Side chains at the interface of a minibinder and sporulation initiation phosphotransferase B

Our target is sporulation initiation phosphotransferase B from Bacillaceae, a member of the phosphate relay that starts spore formation. The site spans a helical face, where leucine and isoleucine lie among charged residues, and neighboring strands and loops rich in glutamate.

Here is the target sequence: MTKKWDVVDLLRHSRHDWLNVIQLIKGNIALHRLERVDEIIDEIIQKAQNESKLSDLKIPALASELLTINWENHLYEIELEVIGDVQDLSAYEQSLQVWCKNFFSLLDDVCSNSCENQLLLTFYLVEDDLSVSFDFQGEIQNQAIIKDWIRANDKTGTNMTIKEFVVNSEEVLLTLALVK

And here is our starting design, a minibinder of 93 residues: SKKEVQLGIDIVRLLTRVFAKKLPVKRSELRKLRAEAAAGDTANAARIAELAAEVGVLSPKFKRLQKLLAQARESTDEDYQEDLIGQIAEILQ

Folding the sequences together gives this model.
Amino acid sequence: MTKKWDVVDLLRHSRHDWLNVIQLIKGNIALHRLERVDEIIDEIIQKAQNESKLSDLKIPALASELLTINWENHLYEIELEVIGDVQDLSAYEQSLQVWCKNFFSLLDDVCSNSCENQLLLTFYLVEDDLSVSFDFQGEIQNQAIIKDWIRANDKTGTNMTIKEFVVNSEEVLLTLALVK
Amino acid sequence: SKKEVQLGIDIVRLLTRVFAKKLPVKRSELRKLRAEAAAGDTANAARIAELAAEVGVLSPKFKRLQKLLAQARESTDEDYQEDLIGQIAEILQ
């Protein structure tokens, strides 16, 4: 989680990602799949918009970690969403960094390699209802460990509280309310 | 060829991500409506049944897609990978 990237490495990874996108578009054009090309372009636009919004939340250290995590070796991939209006979340950055570090480490310990696991991380920034959700879809080797971890980390007196969690064979969902 | 197989895997992976985005939204709405029903608000019983049926169709499909993608990622057998891509594409129809 805390890997430090130099600029050349960042540019190398970014270039590789753009080349992959270009190859994907060219392949679908060559196969005359224009509706698929539209779907790919829409997904790329949505991803770029979400990353732009994330970068504007005044949480630069956390944003940097989230934008580069898929370049690390994990058994899951993170997809990011920012719903609502850009707001100043600087007051929550340290708490979110600690939470993400601990949660991502937990997932590294319990994810199965038997499926392509995905983690959807969503910032819900709608007026006064500020929350961050972690929606994991994949296969977990031990659900009890996750439930116990969530209960042990439900601390009072912080600027975040656990609003909701669901742990079952199909989904691990956790939602943090950001308390003003 | 190896390049064509890898392109096929990347295409079906992307389309699977598009497919998968339907589930969190529907599950979130279903949980909300079920909580209201448990509190005595029965106005949305038909919507609950509809969402439960939709999730019941989508969830197994997505779980199967995730398994097939992992198998394609782990294999070096191009003929097997092409078969997996075909299975994924059929599910996504």
């Amino acid at each position: 989680m805390t890997k430090k990237w130099d600029v050349v490495d960042l540019l190398r990874h970014s270039r590789h990602d753009w080349l992959n996108v270009i190859q994907l578009i060219k392949g679908n054009i060559a196969l005359h799949r224009l509706e698929r090309v539209d779907e790919i372009i829409d997904e790329i636009i949505q991803k770029a918009q979400n990353e732009s919004k994330l970068s504007d939340l005044k949480i630069p250290a956390l944003a940097s970690e989230l934008l580069t995590i898929n370049w690390e070796n994990h058994l899951y991939e993170i997809e990011l969403e920012v719903i609502g209006d850009v707001q100043d979340l600087s007051a929550y950055e340290q708490s979110l960094q600690v939470w993400c570090k601990n949660f991502f480490s937990l997932l590294d310990d319990v994810c199965s390699n038997s499926c392509e696991n995905q983690l959807l991380l969503t910032f819900y920034l709608v007026e006064d209802d500020l929350s961050v959700s972690f929606d994991f879809q994949g296969e977990i080797q031990n659900q009890a460990i996750i439930k116990d971890w969530i209960r042990a980390n439900d601390k009072t007196g912080t600027n975040m509280t656990i609003k909701e969690f669901v742990v079952n064979s199909e989904e691990v969902l956790l939602t943090l309310a950001l308390v003003k | 060829s190896k390049k064509e197989v890898q392109l096929g895997i990347d295409i079906v992976r992307l389309l699977t991500r598009v497919f998968a985005k339907k589930l969190p939204v529907k599950r979130s709405e279903l949980r909300k409506l079920r909580a209201e029903a448990a509190a005595g608000d029965t106005a949305n019983a038909a919507r609950i049944a509809e969402l439960a049926a939709e999730v019941g169709v989508l969830s197994p499909k997505f779980k199967r897609l995730q398994k097939l993608l992992a198998q394609a990622r782990e294999s070096t057998d191009e003929d097997y990978q092409e078969d997996l891509i075909g299975q994924i594409a059929e599910i996504l129809q």

Nobody has measured binding here; every structure and every outcome is a computed prediction. In each round we compare a variant with the best design so far, which I call the reference.

We begin in the binder's second helix. With F62H+K67N in place, predicted binding to the target is far weaker than for the starting design. In that design, binder Phe62 rests against target Gln137, while binder Lys67 forms a hydrogen bond to target Ser114 and a salt bridge with Glu139. The variant cannot be placed reliably on the target, so we have no new contacts to read and cannot divide the blame.

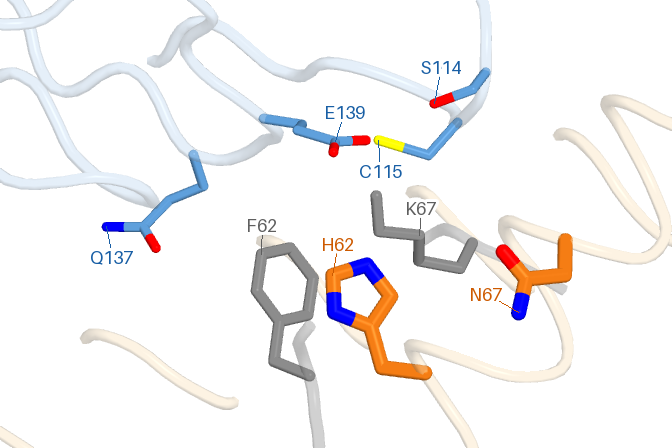
F62H+K67N near target Ser114, Gln137 and Glu139, with old side chains in gray, new ones in orange and target residues in blue. The close-ups each come from a single predicted structure, whose polar contacts are dashed; the description keeps to bonds found in a majority of the models.

Consider K67M+A70L, which tends to worsen predicted binding. Methionine cannot keep the lysine's salt bridge to target Glu139, and leucine adds bulk where binder Ala70 meets target Cys115. Either could matter, but the bound arrangement is again uncertain. The starting design remains our reference.

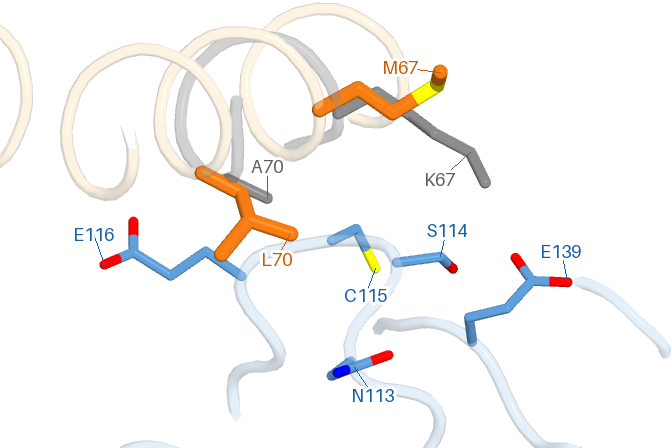
K67M+A70L beside target Ser114, Cys115 and Glu139.

Computed for L15D, in the first helix: much tighter binding to the target. Binder Leu15 lies against target Arg36 and Glu39, a greasy side chain among charges. Aspartate instead forms salt bridges with target Arg33 and Arg36. Nearby, binder Ile11 loses touch with target Asn28, and binder Leu14 with target Glu43. My inference is that leucine suits this polar spot poorly, so removing it may matter as much as adding charge. We carry L15D forward.

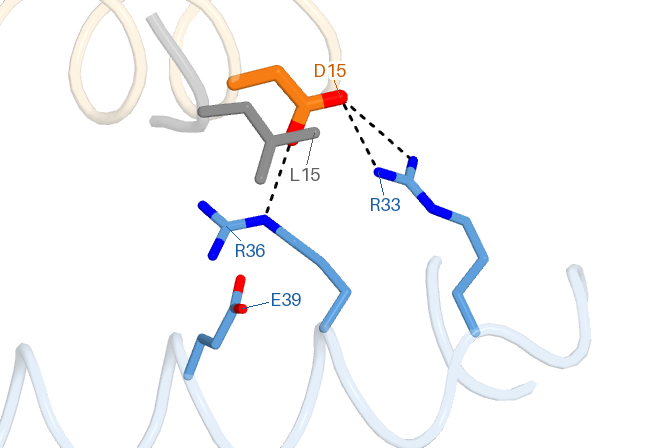
L15D among target Arg33, Arg36 and Glu39.

What happens to predicted binding with A20S+R27I is that it goes down sharply. Both positions are in the first helix. In the reference, binder Ala20 only grazes target Gln118, whereas binder Arg27 hydrogen bonds to target Gln137 and pairs with Glu171. A short, branched isoleucine can do neither, but with two mutations and no trustworthy model of the complex, the cause stays open. We keep neither.

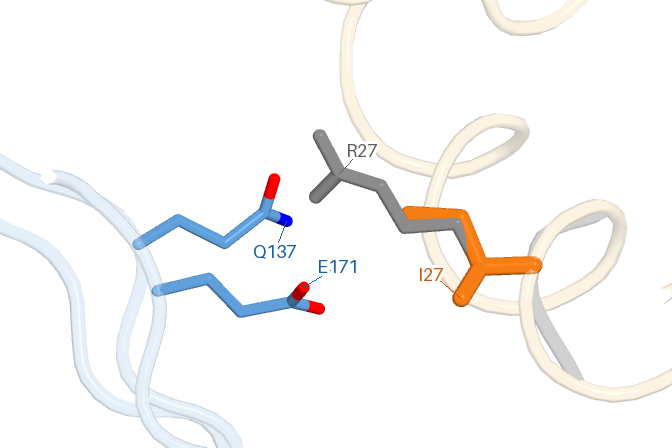
R27I near target Gln137 and Glu171, with the variant superimposed on the earlier design's pose.

With A70L alone, the modelled association of this binder with the target seems to deteriorate. Binder Ala70 sits against the target loop at Ser114 and Cys115, and leucine extends that contact to Glu116. Elsewhere, binder Arg13 gains a salt bridge to target Glu77, while binder Asp15 loses its bridge to target Arg33. Perhaps the larger side chain shifts how the binder sits, so that touching more of the loop brings no benefit. Alanine stays.

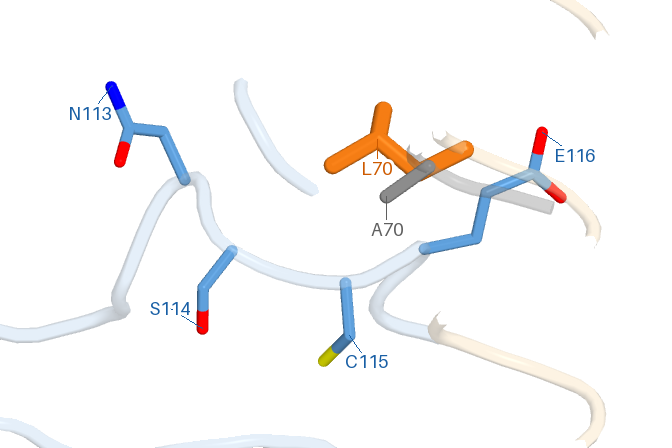
A70L against the target loop from Asn113 to Glu116.

L14F+F62L probably improves binding, according to the prediction. In the first helix, binder Leu14 contacts target Ile40, but phenylalanine spreads across Leu24, Arg36, Glu39, Ile40 and Glu43. A broad ring can cover both hydrophobic residues and the carbon stems of charged ones. At binder position 62, leucine keeps the contact with target Gln137. The new ring is the tempting explanation, though neither mutation is tested alone. Both enter the reference.

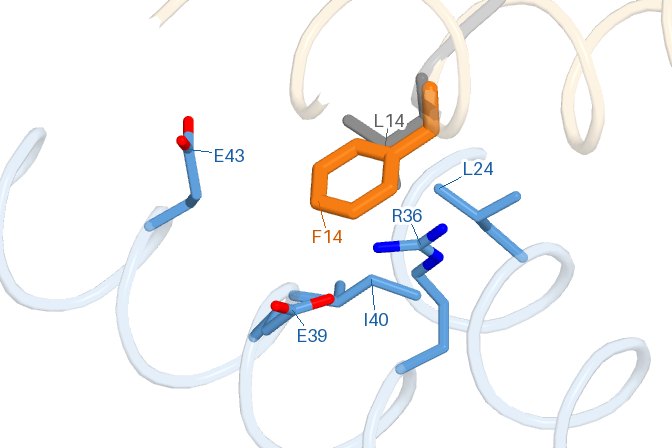
L14F with target Leu24, Arg36, Glu39, Ile40 and Glu43.

With P24R in place, predicted binding is stronger than for the reference. Binder Pro24, in the first helix, hardly reaches target Asp135 and Gln137. Arginine lies along both of these and Leu120, forms a salt bridge with Asp135, and hydrogen bonds to the Asp135 backbone and to Gln137. Its length and positive tip appear well matched to these strands, and removing proline may also ease the helix. We carry P24R forward.

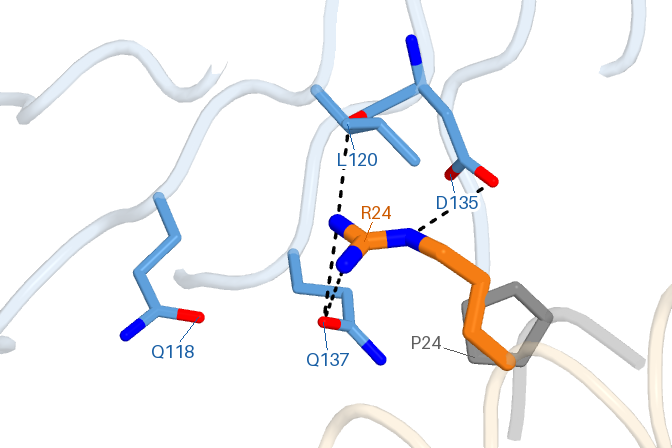
P24R facing target Leu120, Asp135 and Gln137.

Now consider D15P, which tends to leave predicted binding alone. The salt bridges from binder Asp15 to target Arg33 and Arg36 give way to simple packing of proline against Arg36. Binder Val18 loses its contact with that arginine, while binder Ile11 reaches target Leu31 and binder Arg17 pairs with target Glu77. These changes may offset one another, and they suggest that a negative charge is not essential here. The reference keeps aspartate.

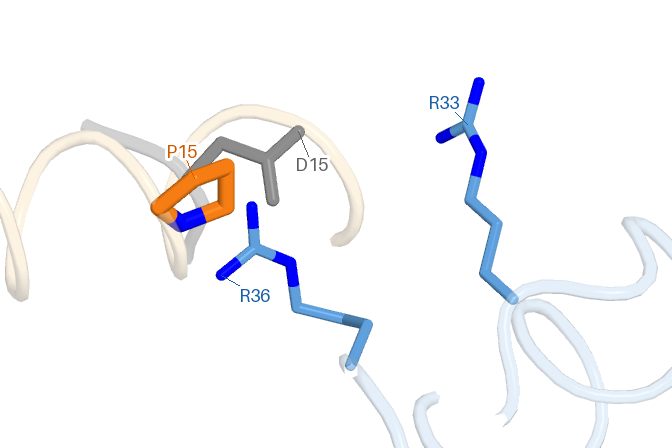
D15P beside target Arg33 and Arg36.

Computed for I11L+L23N, both in the first helix: much weaker binding to the target. Binder Ile11 fits against target Leu24 and Gly27, whereas leucine touches Leu24 and Leu31. Binder Leu23 only brushes target Gln137; asparagine hydrogen bonds to it, and binder Arg24 loses its own bond to that residue.

Contacts move farther away too. Binder Thr16 and Arg17 gain partners, while binder Arg31 and Lys63 no longer rest on target Leu173 and Glu139, respectively. A poorer fit over the glycine or competition for the glutamine could be responsible, but this round cannot separate them. Both mutations are dropped.

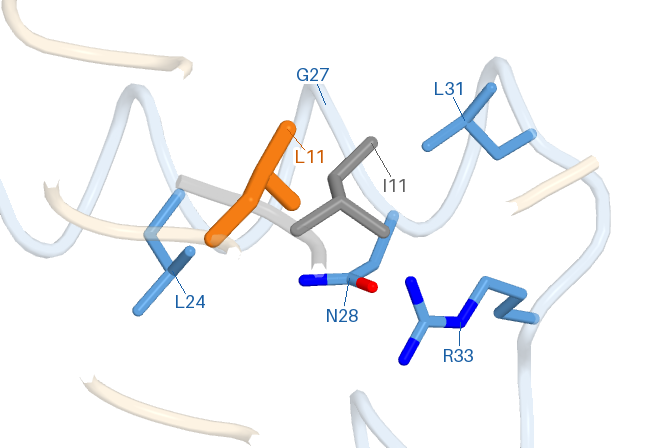
I11L near target Leu24, Gly27 and Leu31.

What happens to computed binding with A20S alone is that it stays put. Binder Ala20 now hydrogen bonds through its backbone to target Gln137. Serine bonds to target Gln118 and Gln137, while binder Arg24 loses its packing against target Asp135, apparently an even trade. This points toward R27I as the trouble in the earlier pair, although the reference has changed since then. We retain alanine.

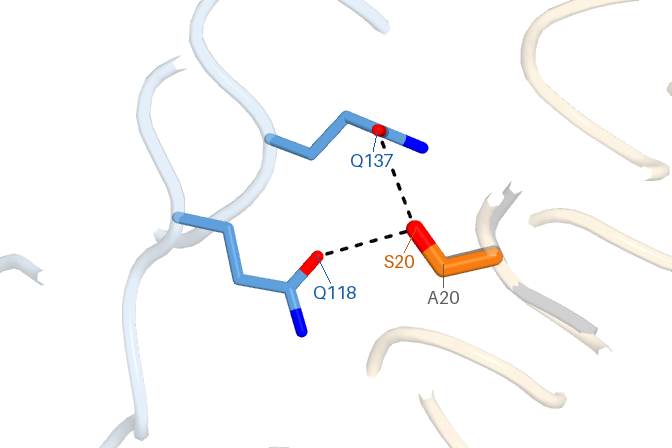
A20S next to target Gln118 and Gln137.

With R31W+K63H, the predicted association seems to hold. In the first helix, binder Arg31 pairs with target Glu171 and touches Leu173, while tryptophan rests on target Val166 instead. In the second helix, binder Lys63 leans on target Glu139, and histidine packs and hydrogen bonds with both Glu139 and Glu170. Meanwhile, binder Ala20 and Arg24 lose contacts with target Gln137. Gains and losses may cancel, and the reference is unchanged.

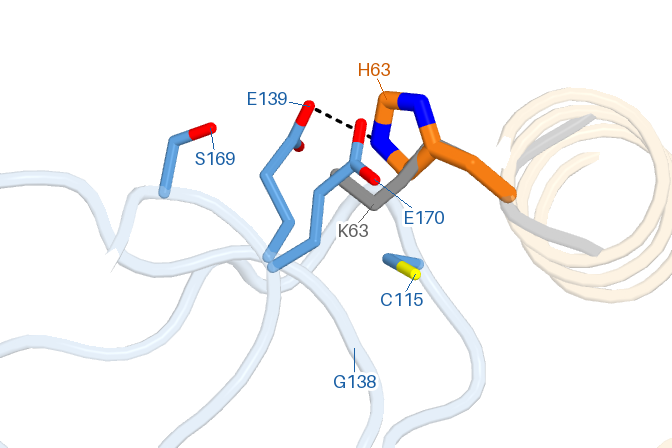
K63H near target Glu139 and Glu170.

K63Y probably makes no difference to modelled binding. Tyrosine preserves the lysine's packing against target Glu139 and adds a hydrogen bond to it. Binder Lys67 also picks up target Ser114, and binder Arg17 pairs with target Glu77, but binder Arg27 comes away from target Glu171. The added contacts bring no clear advantage, so we keep lysine at what looks like a tolerant position.

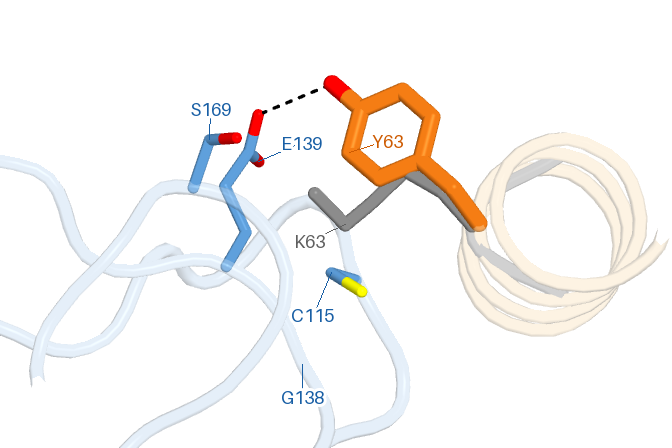
K63Y beside target Gly138, Glu139 and Ser169.

With R73K in place, binding is expected to be about the same as for the reference. Binder Arg73, in the second helix, hydrogen bonds to the backbone of target Asn113 and forms a salt bridge with Glu116. Lysine makes only a glancing contact with Glu116. Polar interactions compete with water, which may explain why losing these costs so little. The mutation is not carried forward.

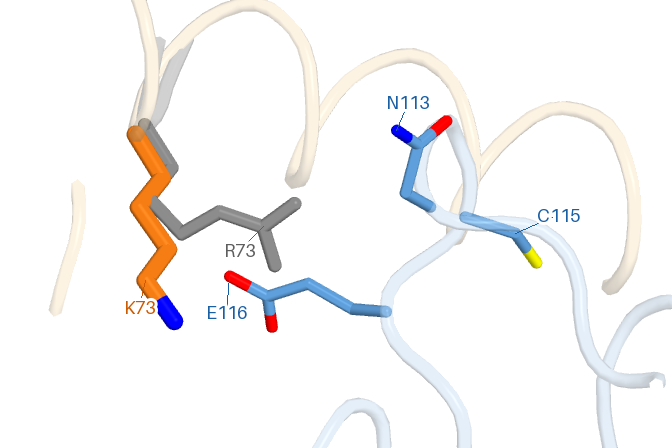
R73K near target Asn113, Cys115 and Glu116.

Next consider D10I, which tends to leave computed binding where it is. Binder Asp10, in the first helix, scarcely meets target Leu24, and isoleucine settles against it. Binder Leu7 also reaches target Gln23, and binder Arg17 pairs with target Glu77, but binder Phe14 loses target Glu39 and binder Lys63 loses target Glu139. The hydrophobic pairing is chemically reasonable, yet shows no net benefit. Aspartate stays.

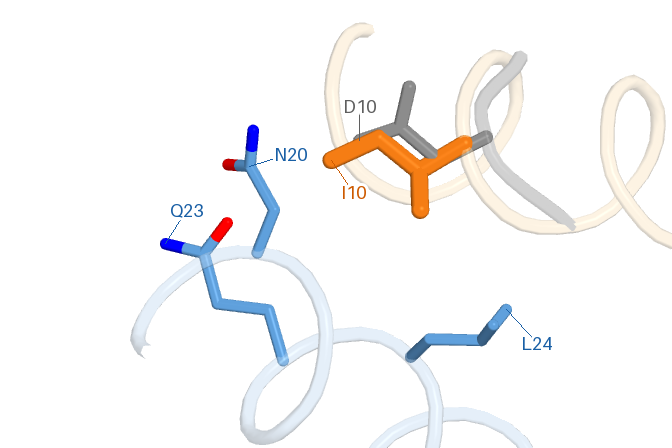
D10I alongside target Gln23 and Leu24.

Computed for K21H: essentially unaltered binding to the target. Binder Lys21, in the first helix, forms salt bridges with target Glu43 and Glu79, whereas histidine finds no lasting partner. Binder Arg17, a helical turn away, takes up a bridge to target Glu79, so a neighboring positive charge may cover the loss. The reference keeps lysine.

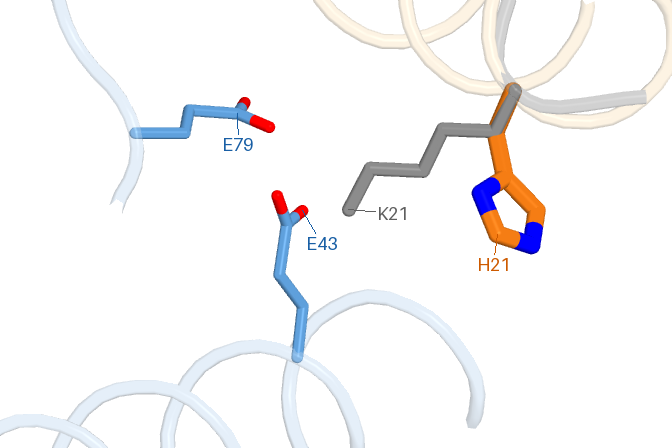
K21H opposite target Glu43 and Glu79.

What happens to predicted binding with R73H is that it stays roughly level. Like lysine before it, histidine gives up the arginine's bonds to target Asn113 and Glu116 and merely skims the glutamate. Both substitutions suggest that the binder depends little on those bonds. We leave arginine in place.

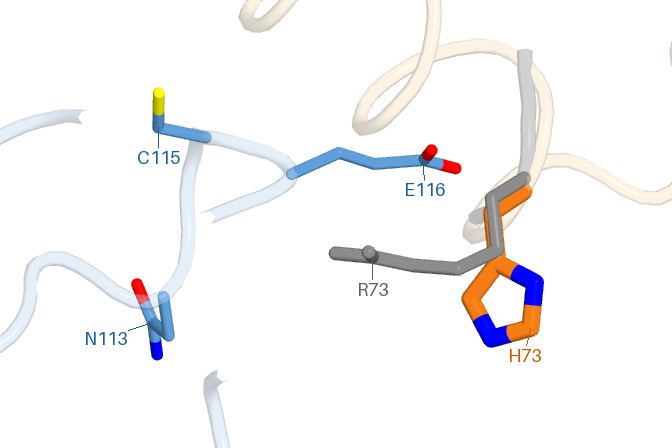
R73H beside target Asn113, Cys115 and Glu116.

With R27M, the modelled association seems to hold. In this reference, binder Arg27 lies along target Glu170 and Glu171 and hydrogen bonds to the Glu170 backbone. Methionine keeps the packing without the bond. I infer that a long, flexible side chain matters more here than charge, which would also fit the poor result for the pair containing isoleucine. The reference stands.

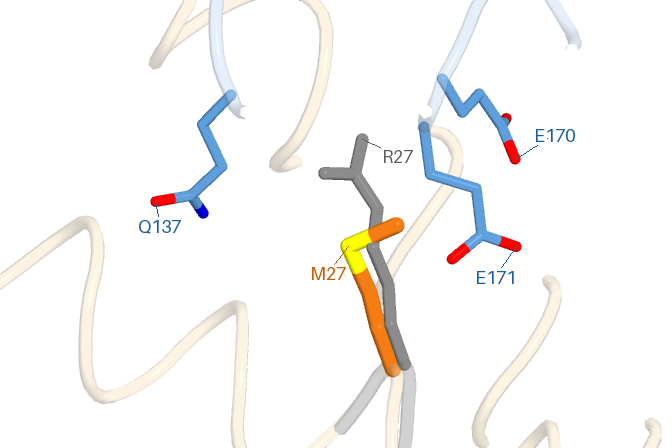
R27M near target Gln137, Glu170 and Glu171.

The best design overall therefore carries L14F+L15D+P24R+F62L. It is predicted to bind far better than the start, and its interface is modelled with confidence.

Here is its sequence: SKKEVQLGIDIVRFDTRVFAKKLRVKRSELRKLRAEAAAGDTANAARIAELAAEVGVLSPKLKRLQKLLAQARESTDEDYQEDLIGQIAEILQ

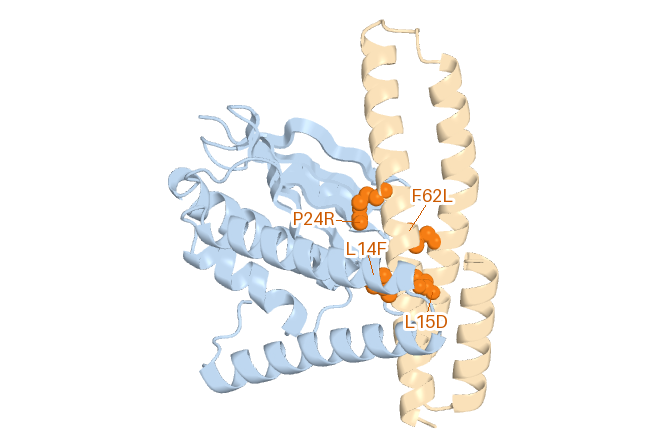
The whole final complex, with the target in pale blue, the binder in pale orange and side chains that differ from the start as orange spheres.

So what does this target want from a binder? Along the first helix, the predictions favor arginine at position 24, reaching target Asp135 and Gln137, and aspartate or proline over leucine at 15, beside target Arg36. They favor phenylalanine at 14 on the target's helical face together with leucine at 62 against target Gln137, a benefit seen only as a pair. In the second helix, they favor a small residue at 70, near where binder Gln66 hydrogen bonds to the backbone of target Glu116.

The predictions tolerate the substitutions tried at binder positions 10, 20, 21, 63 and 73, as well as methionine at 27 and, alongside histidine at 63, tryptophan at 31. They argue against leucine at 70. Less directly, since the evidence comes from paired mutations, they favor keeping the binder's Ile11, Leu23 and Lys67, and avoiding isoleucine at 27 and histidine at 62.